The target is the H/ACA RNA-protein complex protein Gar1 from Acidianus.

Target sequence: MTKINTFYLGTFYKQVLEDKWLIKASRDVDYTRHDPIGRIVLDSKGNRVGKVIDVIGNVQNPYALVIPITPSPPKGELYVEFPQRSKKVRRDRR

Starting antibody Fv, numbered sequentially along each chain: VH: QVQLVESGPEMRKPGESLKISCKTSGYTFTNYLIAWVRQLPGKGLQWMGIINPKDGTARYHPSVQGHVTMSTDSSLTTAYLQWSSLKASDTGIYYCARGPDVKYYVAPYRSWGQGTLVTVSS VL: DIQLTQSPDSLAVSLGERATINCKSSQSLFDERMDSSNLAWYQHKSGQPPKLLFFWVDLRLSGVSDRFSGSGSGTDFTLTIDNLQAEDVALYYCQHDTRYTSNFGQGTKLEIK

Folding the sequences together gives this model.
């Protein structure tokens, strides 16, 4: 079984641009340590619900902008996954 | 709910002009690009181009560059595709689709019009 | 101009079996910022507009059966349909999309054997 690291992202705050979600952390996060941009968003049950496309705000009040794959924002805490990768799997022009 | 409603079927002769429409609703019109995609008889889907409704900037596939014109009317939340001189080879189904957002350019075409049949024959 | 070539042009697969559709691009579609390739898959049934199945290779939309999976990287991509059902009979297209340009593959017709 492949290990997937998950980190807290936040909770649904509001819908923006009619089809994107703004996610706000309700507790301390450090997006600079685990950059959520490009990561898959998981709901509290581990289901994939979207992908982070931007981080806005400031270091103390960061927001994640998410493009969803589900029709409604999930309730509860959202997480991002970081798959483990070997050096040979790095995303360069292969 | 995002909707794109296209104008009805058209019949024309070669050399005639035509303008078809794509009325949008359920979102802020200027936040998203509009794409046009056609299916000619016996062919697959062909991307024709994309237009930014905020500034009218358009990009066309080379196969239709100079043959069609894309435009928008923000007050009517409507996109248009037009020909000044139709050819028989223009016969096909023409779809509009809501393209990527103008800020992040995240590109899935989630919402489509129902298609407009254009028939060009003598 | 980025060209997409699908294979096969058509295939027939027995109910309950696996269908595999390939898409090859003339240039890499990889987007470093998103850590994925700008490659989408569509299902197109007669009399309906195209339906988006996946974007960024493997990000499946809700409402799309988990029998469908997308994979690949760089220039080679695959759509796989497990446990084929009658409602899966359709044309399937890959698409690359950027801010300024797009193309579709030529399409793959999927039928029940």
């Amino acid at each position: 079984m492949t290990k997937i690291n998950t980190f807290y992202l936040g909770t649904f705050y509001k819908q923006v641009l009619e089809d994107k979600w703004l996610i706000k952390a309700s507790r301390d996060v450090d997006y600079t340590r685990h950059d959520p941009i490009g990561r898959i968003v998981l709901d509290s049950k581990g289901n994939r619900v979207g992908k982070v496309i931007d981080v806005i705000g400031n270091v103390q009040n960061p927001y994640a902008l998410v493009i969803p794959i589900t029709p409604s924002p999930p309730k509860g805490e959202l997480y991002v996954e970081f798959p483990q990768r070997s050096k040979k799997v790095r995303r360069d022009r292969r | 709910q995002v909707q794109l409603v296209e104008s009805g079927p058209e019949m024309r002769k070669p050399g005639e002009s035509l303008k078809i429409s794509c009325k949008t609703s359920g979102y802020t019109f200027t936040n998203y690009l509009i794409a046009w995609v056609r299916q000619l008889p016996g062919k697959g889907l062909q991307w024709m181009g994309i237009i930014n409704p905020k500034d009218g900037t358009a990009r066309y596939h080379p196969s239709v560059q100079g043959h069609v014109t894309m435009s928008t009317d923000s007050s009517l939340t409507t996109a248009y595709l037009q020909w000044s001189s139709l050819k028989a080879s223009d016969t096909g189904i023409y779809y509009c689709a809501r393209g990527p957002d103008v800020k992040y350019y995240v590109a899935p075409y989630r919402s489509w019009g129902q298609g407009t049949l254009v028939t060009v024959s003598s | 101009d980025i060209q997409l070539t699908q294979s096969p042009d058509s295939l027939a697969v027995s109910l309950g079996e696996r269908a595999t559709i390939n898409c090859k691009s003339s240039q890499s579609l990889f987007d470093e910022r998103m850590d994925s390739s700008n490659l989408a898959w569509y299902q197109h049934k007669s009399g309906q507009p195209p339906k988006l199945l996946f974007f960024w290779v493997d990000l499946r939309l809700s409402g799309v059966s988990d029998r469908f999976s997308g994979s690949g990287s760089g220039t080679d991509f695959t759509l796989t349909i497990d446990n084929l059902q009658a409602e899966d009979v359709a044309l399937y297209y890959c698409q690359h999309d950027t801010r300024y340009t797009s193309n579709f593959g030529q399409g793959t017709k999927l039928e029940i054997k």

All structures and binding effects here are computed, not measured.

## Design 1

Should we expect VH Thr28→His + VH Asp101→Ser + VL Phe55→Met + VL Arg60→Lys to leave binding intact, or change it?

Prediction: Change it, much for the worse.

In the baseline, the best design so far, VH Thr28 hydrogen-bonds to target Glu18 and VH Asp101 forms a salt bridge with target Lys20. VL Phe55 rests against target Ile67 and Ile69, while VL Arg60 only grazes the latter. The variant has no reliable placement, and no single replacement can be blamed.

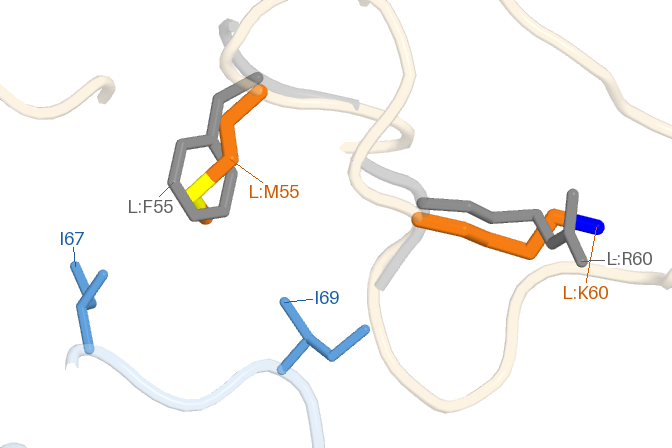
VL Phe55→Met + VL Arg60→Lys overlaid on the baseline near target Ile67 and Ile69, with old side chains gray, new ones orange and target residues blue. Only one of the repeated predictions is pictured each time, with dashes for its possible hydrogen bonds; only those that persist from model to model count as bonds in the text.

## Design 2

How does VH Gly26→Lys + VH Asp101→Thr + VH Tyr104→Phe + VL Phe55→Tyr rate for binding?

Prediction: Very harmful, most likely.

VH Tyr104 lies against target Leu17, Ile53, Asp54 and Leu65 and hydrogen-bonds to Asp54. Phenylalanine lacks the hydroxyl for that bond, and threonine lacks the charge for the target Lys20 bridge. Either could matter, but the other replacements and an uncertain pose cloud the cause.

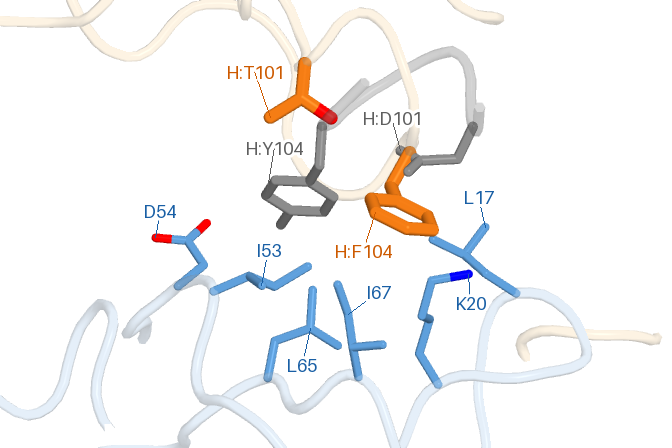
VH Tyr104→Phe + VH Asp101→Thr near target Leu17, Lys20, Ile53, Asp54 and Leu65.

## Design 3

Which way does binding move with VL Arg33→Gly?

Prediction: Sharply downward.

This CDR-L1 arginine lies against target Ile37 and forms a salt bridge with target Asp54. Glycine offers neither reach nor charge and loosens the backbone, plausibly explaining why the variant finds no convincing pose.

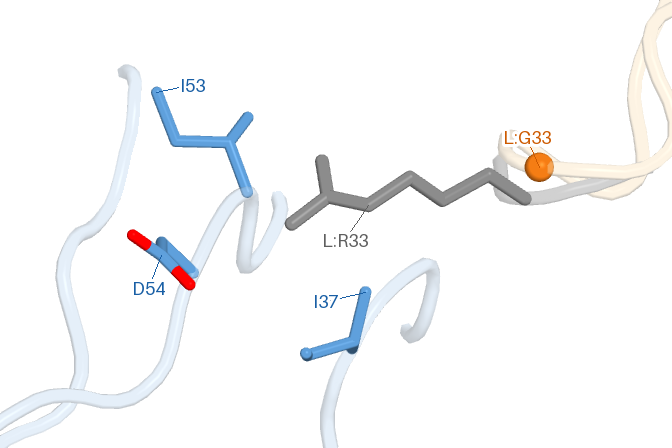
VL Arg33→Gly overlaid on the baseline near target Ile37, Ile53 and Asp54.

## Design 4

Does binding get worse or better with VH Asp101→Gln + VH Tyr104→Arg + VL Trp56→Tyr + VL Ser62→Ile?

Prediction: Much worse, most likely.

VL Trp56 covers target Lys51, Ile53 and Ile67, and VL Ser62 hydrogen-bonds to the target Ile69 backbone. Both change alongside two CDR-H3 contact residues. With the new pose unresolved, their effects cannot be separated.

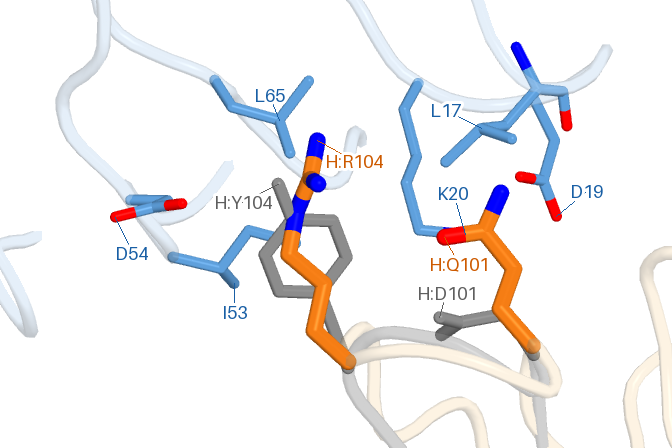
VH Tyr104→Arg + VH Asp101→Gln overlaid on the baseline near target Leu17, Lys20, Ile53 and Asp54.

## Design 5

Is binding better after VL Phe30→Tyr, or not?

Prediction: Not better; about the same.

Neither ring makes a lasting target contact from this CDR-L1 position, so the added hydroxyl probably matters little. VL Asp35 stops packing against target Arg39, at no evident cost. The baseline stays.

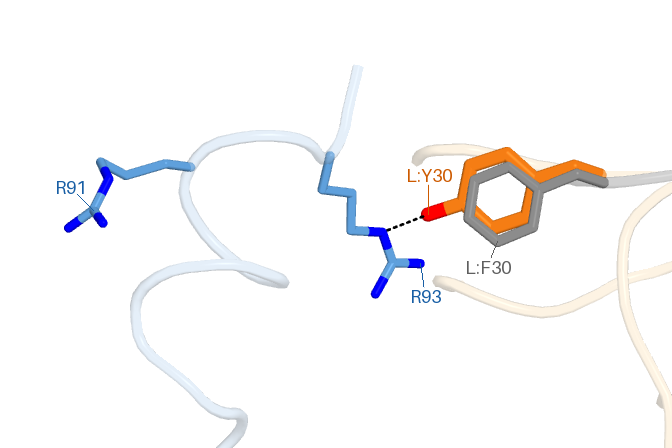
VL Phe30→Tyr with target Arg91 and Arg93.

## Design 6

Would VL Met34→Asn be a gain or a loss for binding?

Prediction: A large loss.

VL Met34 nestles against target Lys51 and Ile53, and its backbone hydrogen-bonds to Lys51. The variant's placement is uncertain, but short, polar asparagine presumably covers isoleucine and lysine's hydrocarbon stem poorly.

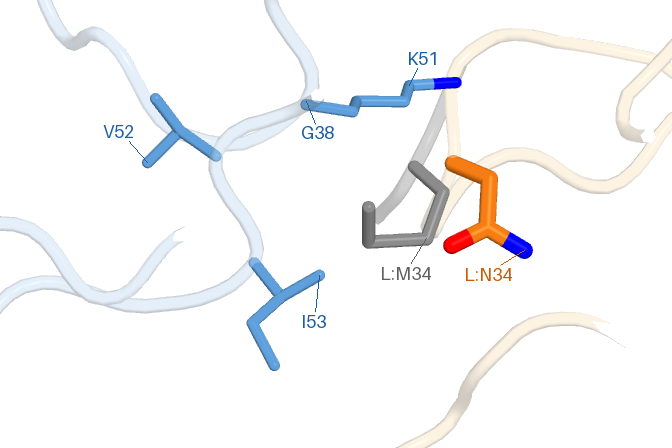
VL Met34→Asn near target Gly38, Lys51, Val52 and Ile53.

## Design 7

Should we expect VL Phe30→Asp + VL Met34→Thr + VL Leu59→Met + VL Ser62→Glu to preserve binding, or change it?

Prediction: Change it, greatly for the worse.

VL Leu59 touches target Lys51 and Ile69 in the baseline. No dependable pose shows how methionine compares. A short, polar residue again replaces VL Met34, which could suffice, though the others may contribute.

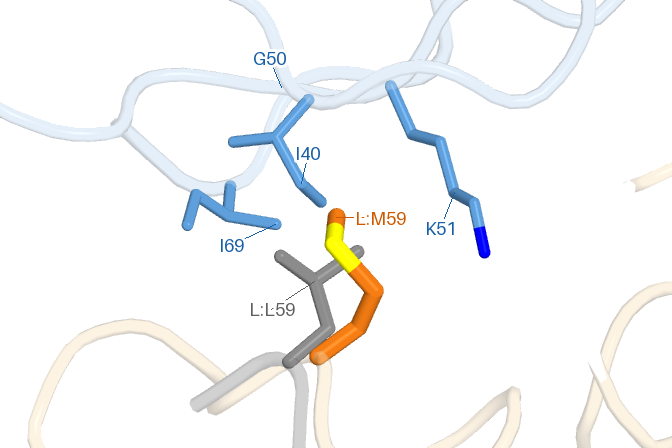
VL Leu59→Met near target Ile40, Gly50, Lys51 and Ile69.

## Design 8

How does VH Tyr104→Lys + VH Val106→Leu + VL Val57→Ala + VL Asp97→Glu rate for binding?

Prediction: Strongly harmful, most likely.

The two VH residues cover a largely hydrophobic patch, with VH Val106 against target Ile53 and Ile67. Neither VL residue has a steady contact. Disturbing that patch is the likelier cause, although the new contacts cannot be established.

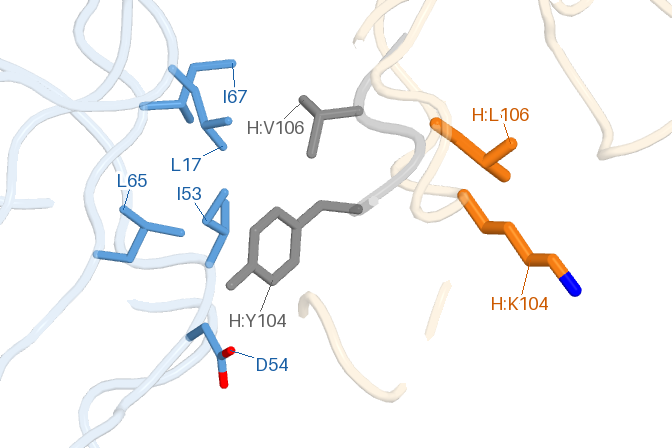
VH Tyr104→Lys + VH Val106→Leu overlaid on the baseline near target Leu17, Ile53, Leu65 and Ile67.

## Design 9

In which direction does VL Leu61→Lys + VL Ser62→Gly shift binding?

Prediction: Downward; binding deteriorates.

In CDR-L2, VL Leu61 brushes target Ile69, while VL Ser62 bonds to its backbone and touches target Thr70. Glycine removes the hydroxyl and may loosen the backbone pairing, but the pose is doubtful and lysine could share the blame.

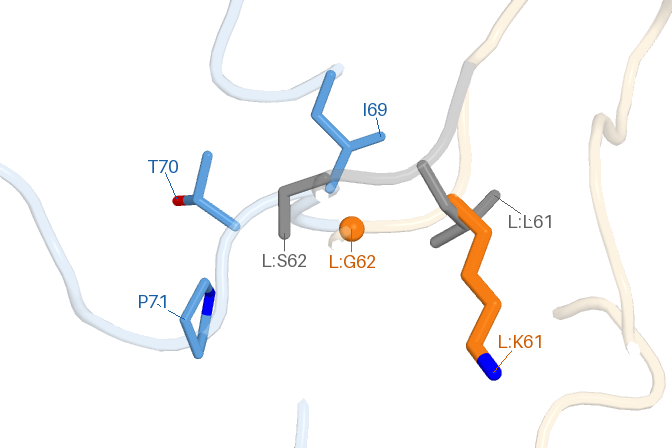
VL Leu61→Lys + VL Ser62→Gly overlaid on the baseline near target Ile69, Thr70 and Pro71.

## Design 10

Does binding get worse or better with VH Asp101→Glu?

Prediction: Far worse, most likely.

Glutamate keeps the charge that pairs with target Lys20 and adds just one methylene, yet the complex no longer settles reliably. Since serine, threonine and glutamine also appear in losing designs, this position seems to need aspartate's length as well as its charge.

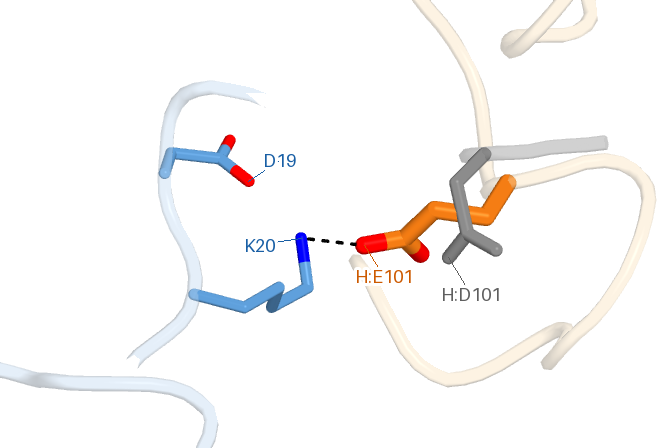
VH Asp101→Glu near target Asp19 and Lys20.

## Design 11

Is binding better after VH Asp101→Glu + VL Trp56→Ser, or not?

Prediction: No, it is much worse.

Serine is too small to reproduce the tryptophan's coverage of target Lys51, Ile53 and Ile67. However, the pose is unresolved and the glutamate alone causes a large predicted drop, so serine's own cost is unknown.

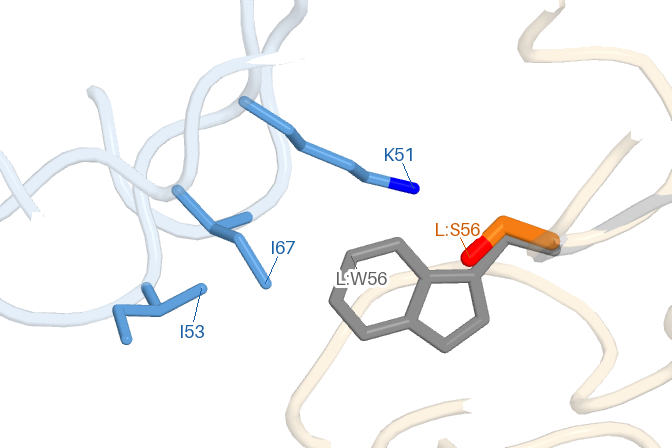
VL Trp56→Ser overlaid on the baseline near target Lys51, Ile53 and Ile67.

## Design 12

Would VL Phe55→Pro be a gain or a loss for binding?

Prediction: A heavy loss.

This framework phenylalanine meets target Ile67 and Ile69 just before CDR-L2. No trustworthy pose emerges. Proline restricts the backbone and removes its amide hydrogen, so it may distort the neighbouring loop.

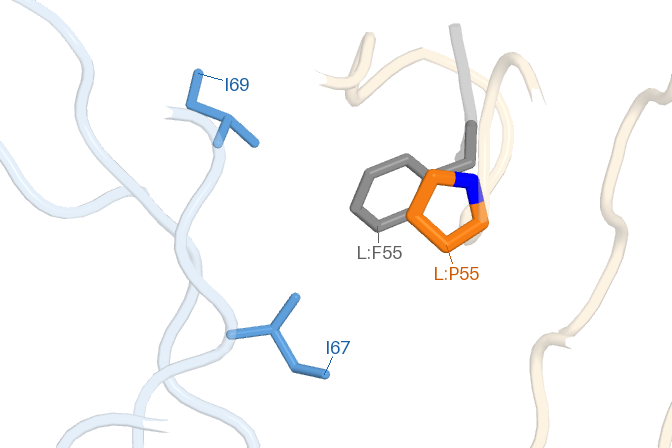
VL Phe55→Pro near target Ile67 and Ile69.

## Design 13

Should we expect VL Asp35→Leu + VL Phe55→Ile to leave binding intact, or change it?

Prediction: Change it, for the better.

VL Leu35 gives up aspartate's salt bridges with target Arg39 and Arg85 and packs against target Gly38 and Arg39. VL Ile55 makes no steady contact here, while VL Leu59 gains one with target Ile40. Better nonpolar packing may outweigh the lost bridges, though neither replacement is tested alone. This becomes the baseline.

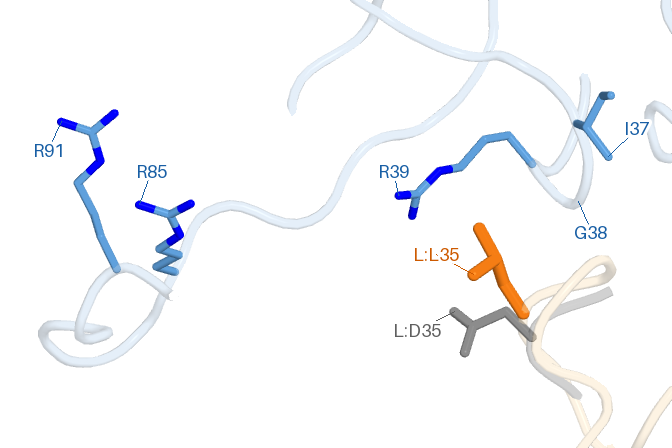
VL Asp35→Leu near target Ile37, Gly38, Arg39 and Arg85.

## Design 14

How does VH Pro108→Glu rate for binding?

Prediction: Beneficial, most likely.

The CDR-H3 proline has no lasting target contact, whereas glutamate reaches target Ile67. It also sits near the like-charged target Asp19, so the contacts only partly explain the result. Added packing or a freer backbone may offset the repulsion. The replacement joins the baseline.

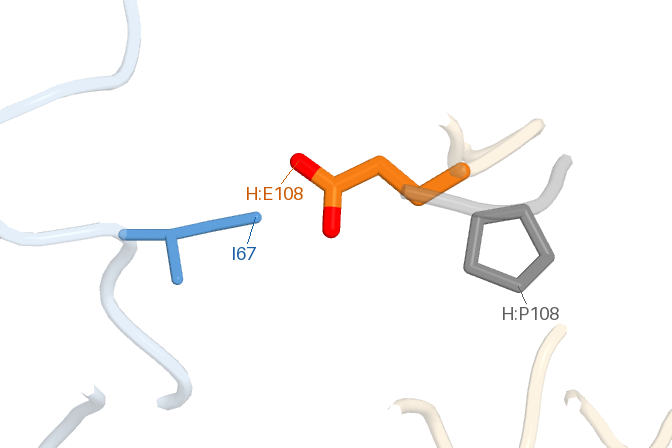
VH Pro108→Glu near target Ile67.

## Design 15

Which way does binding move with VH Tyr32→Lys + VH Val102→Glu + VH Ala107→Gly + VL Asp97→Glu?

Prediction: Upward; binding improves.

In CDR-H1, VH Tyr32 hydrogen-bonds to target Asp19, Lys20 and the Leu17 backbone. Lysine instead bridges to Asp19 and lies against Glu18, despite the nearby positive Lys20. VH Asn31 also gains packing with target Glu18. The other three positions lack steady contacts before and after, so charge pairing is a plausible but unisolated cause. All four are kept.

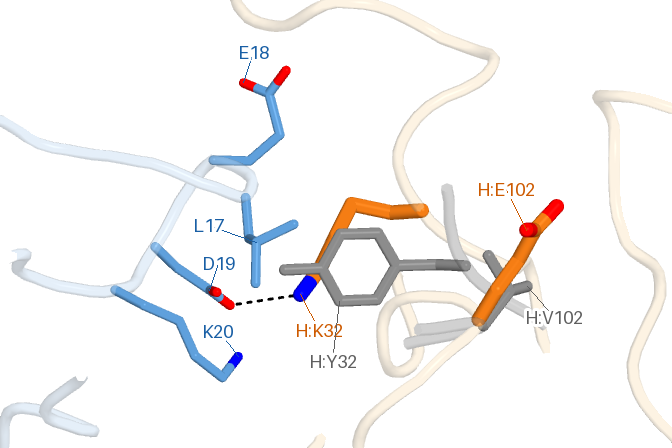
VH Tyr32→Lys + VH Val102→Glu near target Leu17, Glu18, Asp19 and Lys20.

## What this target wants

Design 15 is the best overall, combining the replacements from designs 13, 14 and 15, and is predicted to bind far better than the start.

Final sequence: VH: QVQLVESGPEMRKPGESLKISCKTSGYTFTNKLIAWVRQLPGKGLQWMGIINPKDGTARYHPSVQGHVTMSTDSSLTTAYLQWSSLKASDTGIYYCARGPDEKYYVGEYRSWGQGTLVTVSS VL: DIQLTQSPDSLAVSLGERATINCKSSQSLFDERMLSSNLAWYQHKSGQPPKLLFIWVDLRLSGVSDRFSGSGSGTDFTLTIDNLQAEDVALYYCQHETRYTSNFGQGTKLEIK

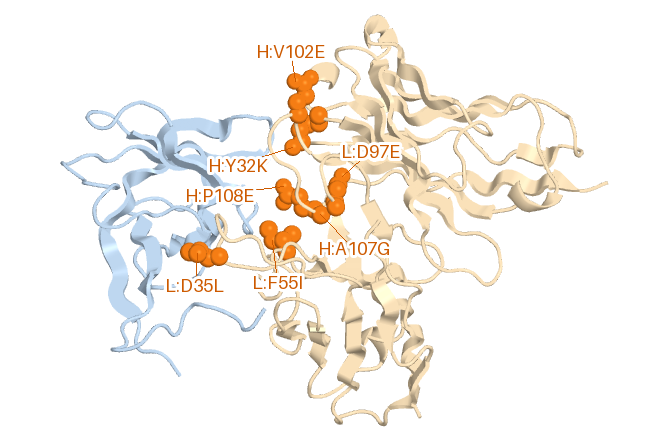
The final complex, with the target pale blue, the binder pale orange and side chains differing from the start as orange spheres.

The predictions favor matched charges at specific sites: aspartate at VH 101 for target Lys20, arginine at VL 33 for target Asp54, and VH Arg98 and Lys32 for target Asp19.

Across the target's strands, they favor nonpolar coverage: VL Met34 on Lys51 and Ile53, VL Leu35 on Gly38 and Arg39, and VH Glu108's stem on Ile67. VH Tyr104, VL Trp56 and the small, hydrogen-bonding VL Ser62 also seem worth keeping, although they are only changed in combinations.

They argue against lengthening VH Asp101, stripping VL Arg33's side chain, making VL 34 short and polar, or placing proline at VL 55. Salt bridges need individual judgment, since those of VL Asp35 disappear in a design predicted to bind better.